Student: The target is thioredoxin from Eubacterium: MAVVKVDKTNFDEVVLNNDKPVIVDFWASWCGPCKMLSPVMEEVAAENDTFVVASLNVDDSMDIAQEYAVTNIPCLVVFKDGAEVNRSIGVISKEEVVALV

The starting nanobody is: QVQLVESGGGLVQAGGSLTLSCVASGRTDSLYAMGWFRQAPGKEREFVAAIRWSDGSTNYADSVKGRFTISRDDAKNTVYLQMNSLKPEETAVYYCAAYLEIRTPGVVFLTFYWGQGTQVTVSS

Here is the predicted structure of the unmutated complex.
Amino acid sequence: MAVVKVDKTNFDEVVLNNDKPVIVDFWASWCGPCKMLSPVMEEVAAENDTFVVASLNVDDSMDIAQEYAVTNIPCLVVFKDGAEVNRSIGVISKEEVVALV
Amino acid sequence: QVQLVESGGGLVQAGGSLTLSCVASGRTDSLYAMGWFRQAPGKEREFVAAIRWSDGSTNYADSVKGRFTISRDDAKNTVYLQMNSLKPEETAVYYCAAYLEIRTPGVVFLTFYWGQGTQVTVSS
Repeated sequence: MAVVKVDKTNFDEVVLNNDKPVIVDFWASWCGPCKMLSPVMEEVAAENDTFVVASLNVDDSMDIAQEYAVTNIPCLVVFKDGAEVNRSIGVISKEEVVALV
Repeated sequence: QVQLVESGGGLVQAGGSLTLSCVASGRTDSLYAMGWFRQAPGKEREFVAAIRWSDGSTNYADSVKGRFTISRDDAKNTVYLQMNSLKPEETAVYYCAAYLEIRTPGVVFLTFYWGQGTQVTVSS
């Protein structure tokens, strides 16, 4: 699958109301470390069908980042059944990303 | 830890100008970027502008390009936002943001810090 872009207009449907687990990448375009993680997340999405990989640009959706207390980027947050179940801060490996879910 | 203090907000007529400033203090040796967000009543906090500390490169929201200019004084750890041709819809609390780069073995990320905000009111 491909990485799903999320923002305030679709977050509830894609992330909170999804039957599959969803891992959300909180990032910003000016964030160097975030750019290191992005290709890892694209590979994870392409190689896995059992969960959804989403991305949220914090500059476009800062209210959502604040709601989930995201104060560090890149930040990965895993949602199952509309609730956060796990998170990770900083650049991690593909295997570590899959293990979060 | 870093602390951010904004100043320069106030009341201005539409078409007018204001300059906001924000001073960062505390642990500033890892400062990666500083910038501005704003939040109008009943609306979400939105990005306005940012400046990267290493090279002075800037980013702007499309809604403010050509009217707002972000600049810095890196000796004083101060960021400025020059706002020209202000519109009533730009009435908001303007928040300074600072981003510090954290490097540990195997982990690199940015940490956000926020100021308390300064009110800008643009009257028609």

Tutor: All structures and binding outcomes here come from computation, not from experiment.

Student: Numbering each chain sequentially, what does Val108→His do in the binder's CDR3?

Tutor: Val108 rests against the target's Pro33. The variant is predicted to bind better and becomes the running best. Histidine keeps that contact and adds a backbone hydrogen bond to target Val91. Since that bond joins main chains, the side chain probably helps by positioning the loop.

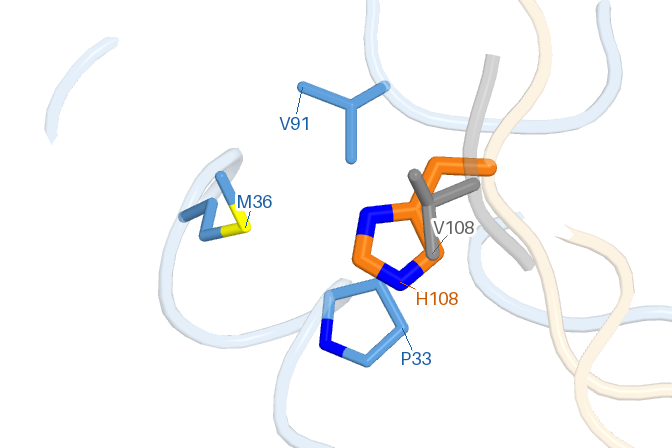
Val108→His near target Pro33, Met36 and Val91, with the old side chain gray, the new one orange and target residues blue. Only one of the repeated predictions is pictured each time, with dashes for its possible hydrogen bonds; the description keeps to bonds found in a majority of the models.

Student: What about Tyr32→Ile in CDR1?

Tutor: The binder's Tyr32 lies against target Trp30 and hydrogen-bonds to the backbone of target Gly32. Predicted binding is weaker, so the running best stays. Isoleucine only grazes Trp30 and has no hydroxyl to offer. Binder Tyr99 gains a hydrogen bond to target Asp59, but His108 loses its bond to Val91.

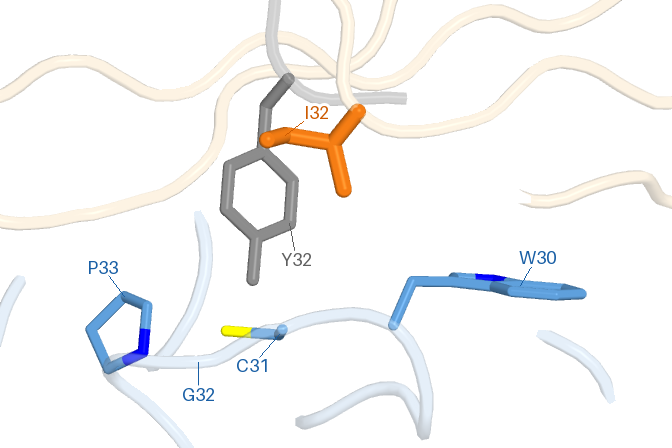
Tyr32→Ile beside target Trp30, Gly32 and Pro33.

Student: And Thr111→Ile in CDR3?

Tutor: Thr111 hydrogen-bonds to target Asn72. The mutation is computed to be strongly unfavorable and is dropped. No reliable complex emerges. Isoleucine branches like threonine but is larger and lacks the hydroxyl, which suggests this spot needs a small polar partner.

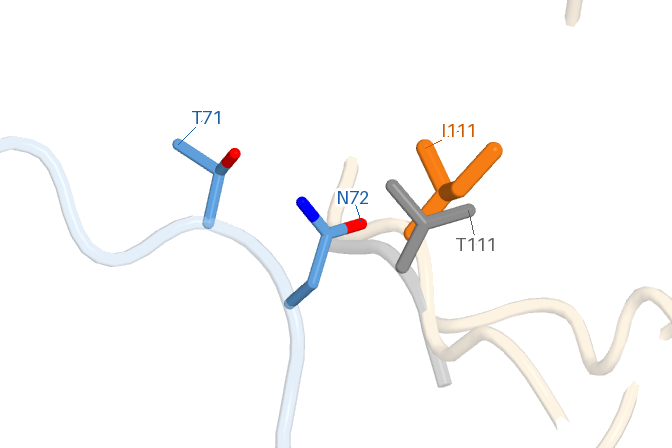
Thr111→Ile laid onto the earlier design's pose, with target Thr71 and Asn72.

Student: How does Tyr99→Ile/Leu110→Val fare, both in CDR3?

Tutor: Tyr99 touches target Trp30, while Leu110 nestles against Trp30, Cys31 and Pro33 and forms a backbone hydrogen bond with Ile73. The pair is predicted to bind worse and is set aside. Ile99 still meets Trp30. Val110 keeps the backbone bond and touches Cys31, Pro33 and Ile73, but misses Trp30. Its shorter reach may matter, though neither mutation is isolated.

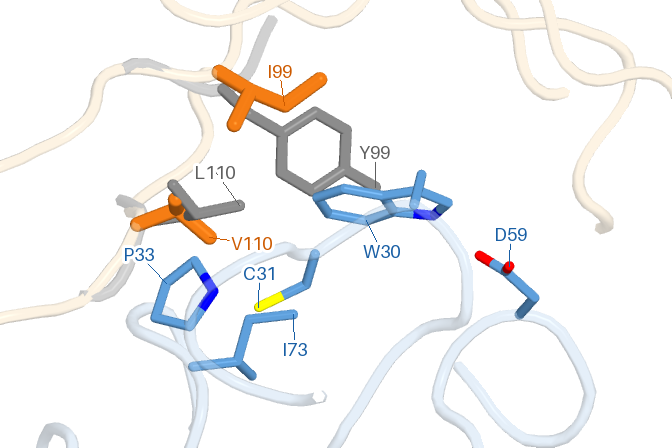
Tyr99→Ile/Leu110→Val among target Trp30, Cys31, Pro33 and Ile73.

Student: What happens with Tyr32→Trp?

Tutor: It replaces the tyrosine that meets target Trp30 and bonds to Gly32. Predicted binding is weaker, and tyrosine stays. Tryptophan leans on Gly32 and hydrogen-bonds to the Trp30 backbone instead. Its larger ring and differently placed donor apparently fit less well.

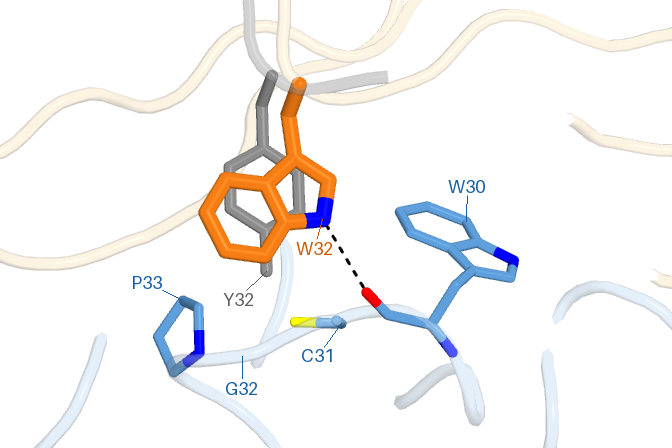
Tyr32→Trp next to target Trp30 and Gly32.

Student: What about Phe112→Leu in CDR3?

Tutor: Phe112 contacts target Met62 and Thr71, and its backbone hydrogen-bonds with Thr71's. This mutation is computed to be favorable and joins the running best. Leucine keeps the backbone bond but gives up the packing. The contacts don't explain the gain, although a smaller hydrophobic side chain may be easier to accommodate.

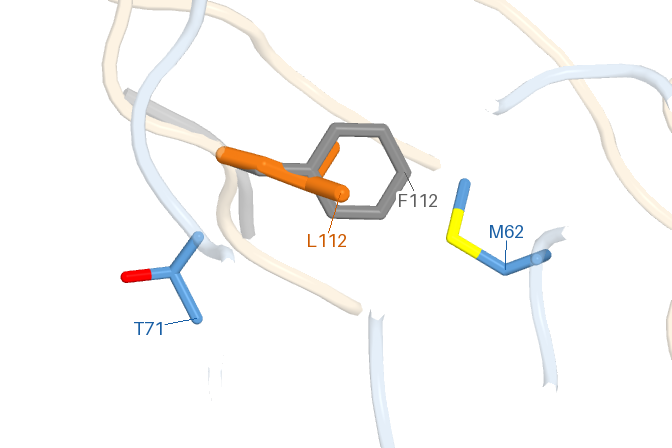
Phe112→Leu with target Met62 and Thr71.

Student: And Phe109→Ile, in the same loop?

Tutor: Phe109 lies across target Asn72, Ile89 and Gly90. The variant is predicted to bind worse and is not kept. Isoleucine holds Asn72 and Ile89 but loses Gly90. Leu112 now reaches Met62, yet hydrogen bonds vanish between binder Asn59 and target Ser29 and between His108 and Val91, hinting that the binder shifts.

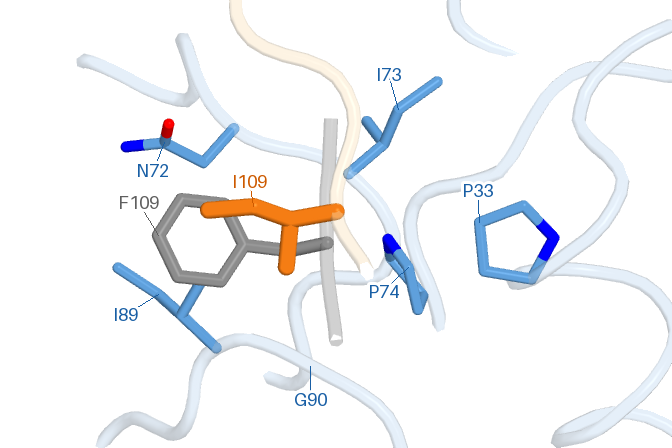
Phe109→Ile near target Asn72, Ile89 and Gly90.

Student: What does Leu112→Lys do?

Tutor: Leu112 makes the backbone bond to target Thr71. With lysine, predicted binding is weaker, so leucine remains. That bond disappears, and lysine only skims target Asp59, Met62 and Thr71. Binder Phe37, Arg45 and Ala50 gain contacts, while Phe109 leaves Gly90. The charge finds no salt bridge and may unsettle the backbone pairing.

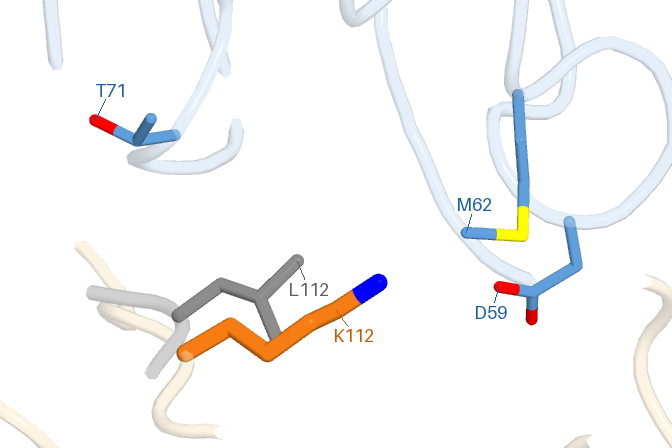
Leu112→Lys near target Asp59, Met62 and Thr71.

Student: How does Tyr32→Ile behave now that Leu112 is present?

Tutor: Tyr32 still touches target Trp30 and bonds to Gly32. The mutation is again computed to be unfavorable and is discarded. Isoleucine hardly reaches Trp30, and binder Asn59 loses its bond to Ser29, though Leu112 gains Met62. Losing the tyrosine's contacts is the likely cost in both backgrounds.

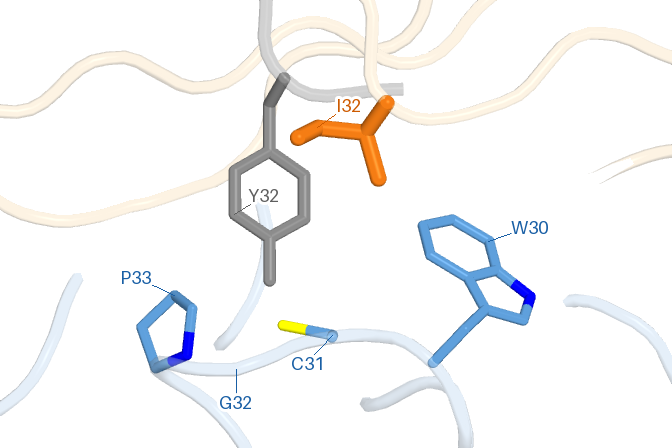
Tyr32→Ile shown against target Trp30 and Gly32.

Student: And Tyr32→Leu?

Tutor: The same Trp30 contact and Gly32 bond are at stake. Predicted binding is far weaker, and the running best is unchanged. The binder has no dependable placement. Leucine cannot supply the hydrogen bond, but why it fares so much worse than isoleucine is unclear.

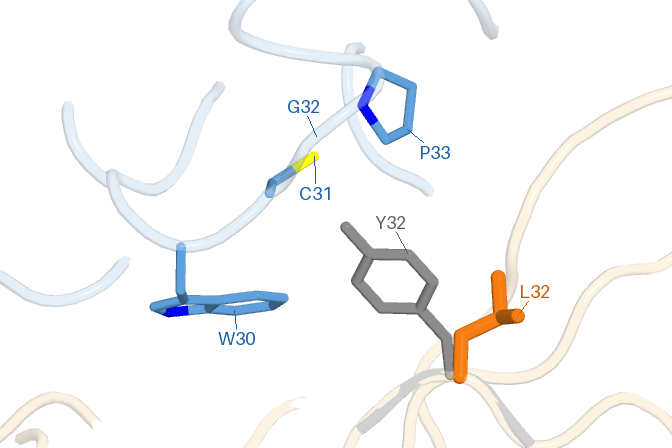
Tyr32→Leu laid onto the earlier design's pose, near target Trp30 and Gly32.

Student: What about Phe109→Val?

Tutor: Phenylalanine covers target Asn72, Ile89 and Gly90. Valine is predicted to bind worse and is passed over. It touches Asn72, Ile73 and Ile89, and binder Arg45 gains a backbone hydrogen bond to target Asp63. As with isoleucine, His108 loses its Val91 bond, so branching close to the backbone may distort the loop.

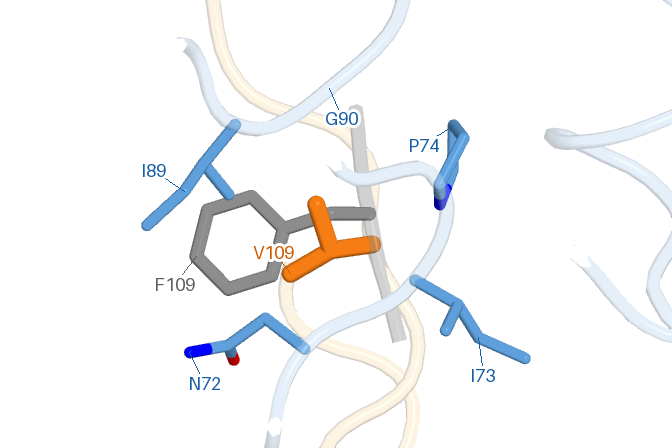
Phe109→Val among target Asn72, Ile73, Ile89 and Gly90.

Student: What does Tyr32→Ser give?

Tutor: It removes the ring that meets target Trp30 and positions the bond to Gly32. This is computed to be unfavorable, so Tyr32 stays. Serine makes no lasting target contact. Binder Arg52 picks up Trp30 and Leu112 picks up Met62, while Asn59 loses Ser29. A hydroxyl seemingly needs tyrosine's reach to be useful here.

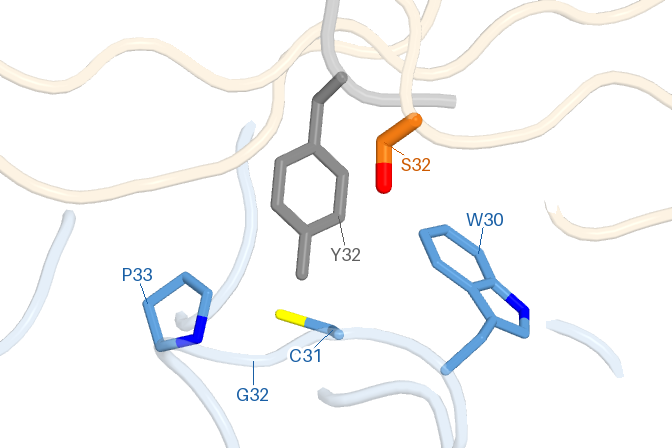
Tyr32→Ser facing target Trp30 and Gly32.

Student: And Tyr99→Trp/Leu110→Ile?

Tutor: Both original residues touch target Trp30, and Leu110 also meets Cys31, Pro33 and Ile73, bonding to the last through its backbone. The variant is predicted to bind much worse and is dropped. No credible arrangement is found. Extra bulk at 99 or altered branching at 110 could be responsible.

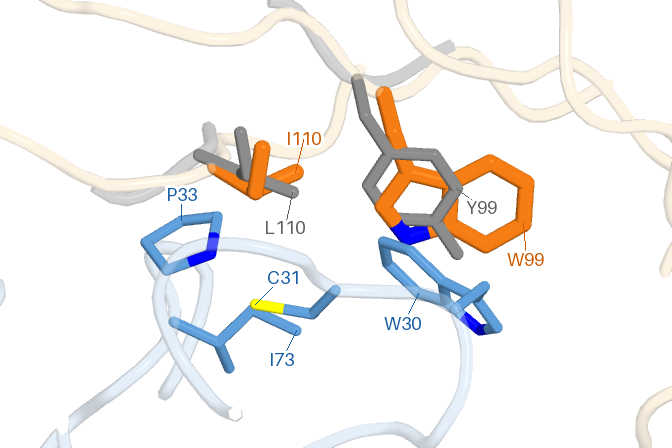
Tyr99→Trp/Leu110→Ile with target Trp30, Cys31, Pro33 and Ile73.

Student: How about Phe109→Leu?

Tutor: The ring again starts against target Asn72, Ile89 and Gly90. Predicted binding is weaker, leaving the running best in place. Leucine touches the very same residues, so the contacts don't account for the loss.

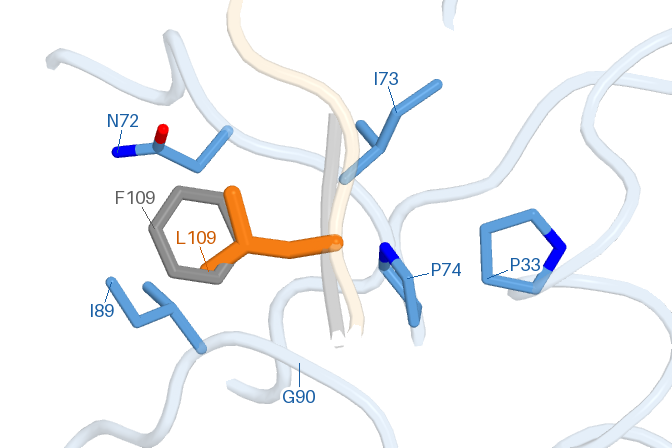
Phe109→Leu beside target Asn72, Ile89 and Gly90.

Student: What happens with Phe109→Arg/Leu112→Arg?

Tutor: Phe109 sits on the target's Asn72, Ile89 and Gly90, and Leu112 pairs with the Thr71 backbone. The combination is computed to be highly unfavorable and is not retained. The complex cannot be modelled with confidence. Long, charged side chains may suit this largely uncharged surface poorly, but the blame cannot be divided between them.

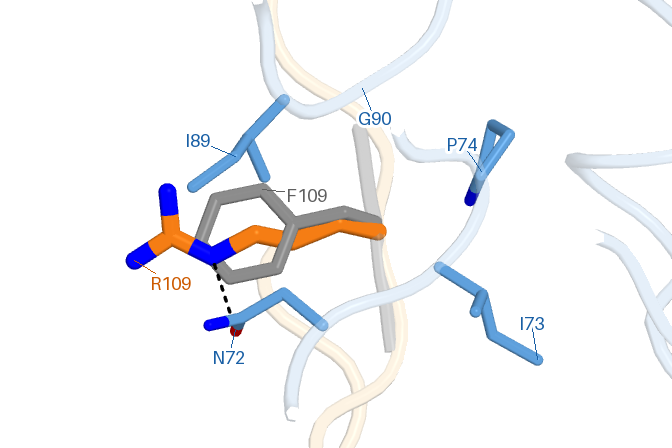
Phe109→Arg near target Asn72, Ile89 and Gly90.

Student: And Leu110→Phe by itself?

Tutor: Leu110 fits among target Trp30, Cys31, Pro33 and Ile73, with its backbone bond to Ile73. Predicted binding is far weaker, so leucine stays. No trustworthy pose results. The rigid ring probably overfills a snug site, and since the valine and isoleucine variants also fell short, leucine's shape may matter.

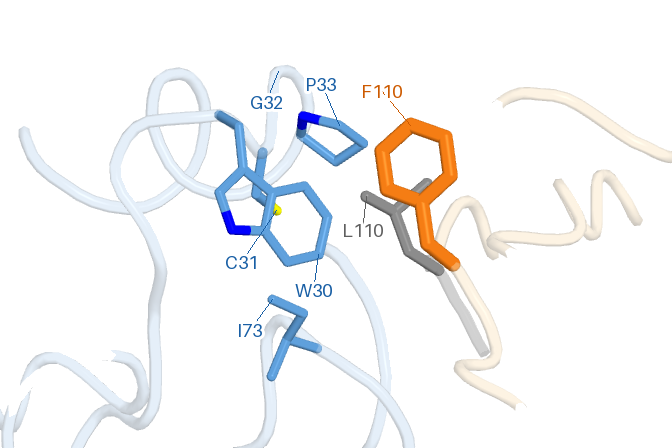
Leu110→Phe among target Trp30, Cys31, Pro33 and Ile73.

Student: What does Phe109→Gly do?

Tutor: It removes the side chain lying on target Asn72, Ile89 and Gly90. The variant is predicted to bind better and becomes the running best. Glycine only brushes Pro33, Ile73, Pro74 and Gly90, but binder Ile102 now meets Asn72 and Leu112 meets Met62. Glycine may give the loop room and flexibility that the aliphatic replacements, which lose the ring yet keep some bulk, cannot.

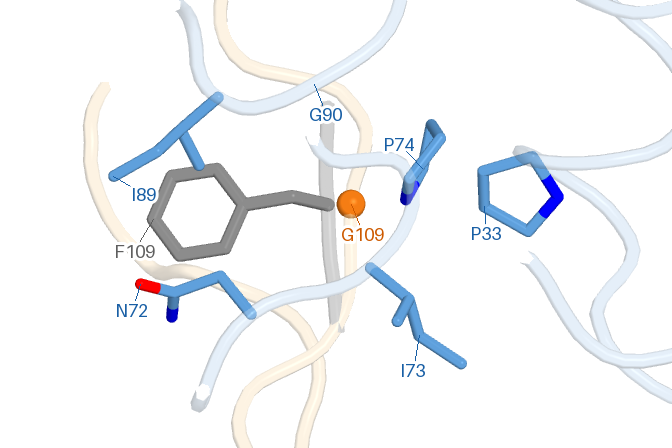
Phe109→Gly near target Pro33, Ile73, Pro74 and Gly90.

Student: What about Ala50→Met/Tyr99→Gly, in CDR2 and CDR3?

Tutor: Ala50 scarcely reaches target Trp30, while Tyr99 now touches Trp30 and Ile73. Predicted binding is much stronger, and both mutations enter the running best. Met50 presses against Trp30, which Gly99 only grazes. Framework Phe47 gains Trp30 and a backbone hydrogen bond with target Asp59, and Arg45 gains Met62. Meanwhile, Tyr32 loses its packing with Trp30, Leu110 with Ile73 and Leu112 with Met62. Removing tyrosine may let Trp30 settle against methionine and the framework, but neither mutation can be credited alone.

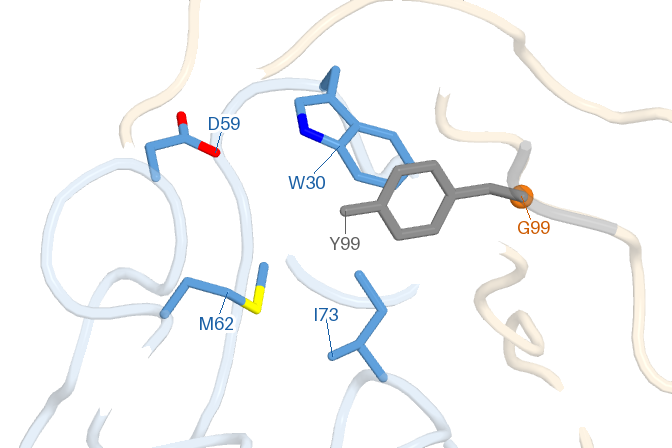
Tyr99→Gly with target Trp30, Asp59, Met62 and Ile73.

Student: And Ile102→Pro in CDR3?

Tutor: Ile102 rests on target Asn72. The mutation is computed to be unfavorable, so isoleucine remains. Proline has no persistent contact, and binder Val107 comes away from target Ile89. Its constrained backbone plausibly reshapes the loop.

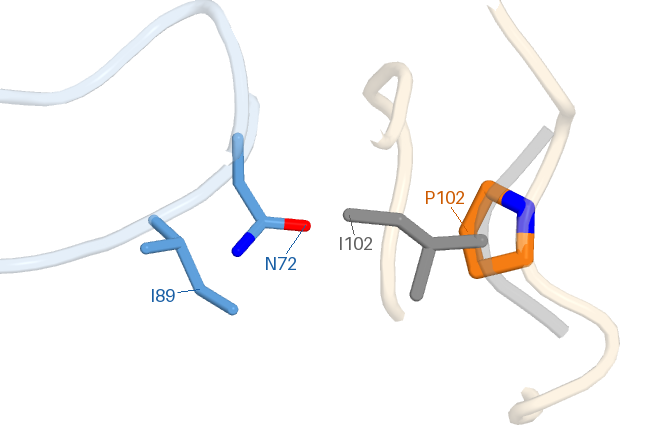
Ile102→Pro near target Asn72 and Ile89.

Student: Which design is best overall?

Tutor: It carries Ala50→Met/Tyr99→Gly/Val108→His/Phe109→Gly/Phe112→Leu and is predicted to bind far better than the start, with a confidently modelled interface.

Its sequence is: QVQLVESGGGLVQAGGSLTLSCVASGRTDSLYAMGWFRQAPGKEREFVAMIRWSDGSTNYADSVKGRFTISRDDAKNTVYLQMNSLKPEETAVYYCAAGLEIRTPGVHGLTLYWGQGTQVTVSS

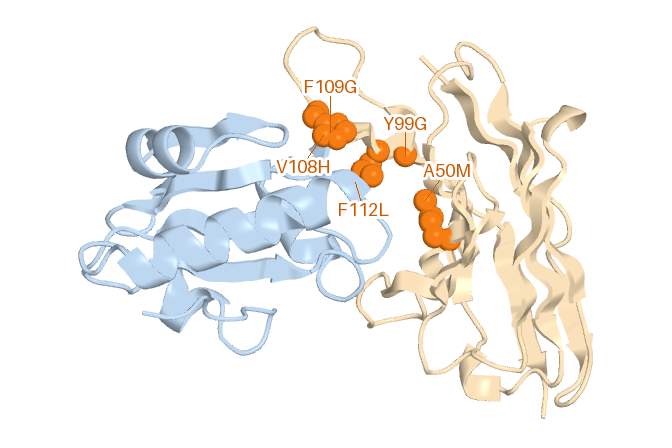
The whole final complex, with the target pale blue, the binder pale orange and side chains that differ from the start as orange spheres.

Student: What does this target want from a binder?

Tutor: The predictions favor hydrophobic side chains around its Trp30, supplied by binder Ala33, Phe47, Met50, Leu110 and Leu112, with Met50 accompanied by glycine at 99. They also favor a CDR3 that pairs with the target's backbone, joining His108 to Val91, Leu110 to Ile73 and Leu112 to Thr71. That loop does best with glycine at 109, threonine at 111 to hydrogen-bond with Asn72, and isoleucine at 102 to rest against it.

Binder Tyr32 offers a long-reaching hydrogen bond to target Gly32. In the framework, Phe37, Arg45 and Trp114 surround target Met62, and Glu44 forms a salt bridge with target Lys8, though these positions were never varied.

The predictions argue against replacing Tyr32, losing the hydroxyl at 111, or placing a ring at 110, aliphatic side chains at 109, positive charge at 112 or proline at 102. They favor fit over bulk, with large side chains trimmed where that appears to let their neighbors reach the target.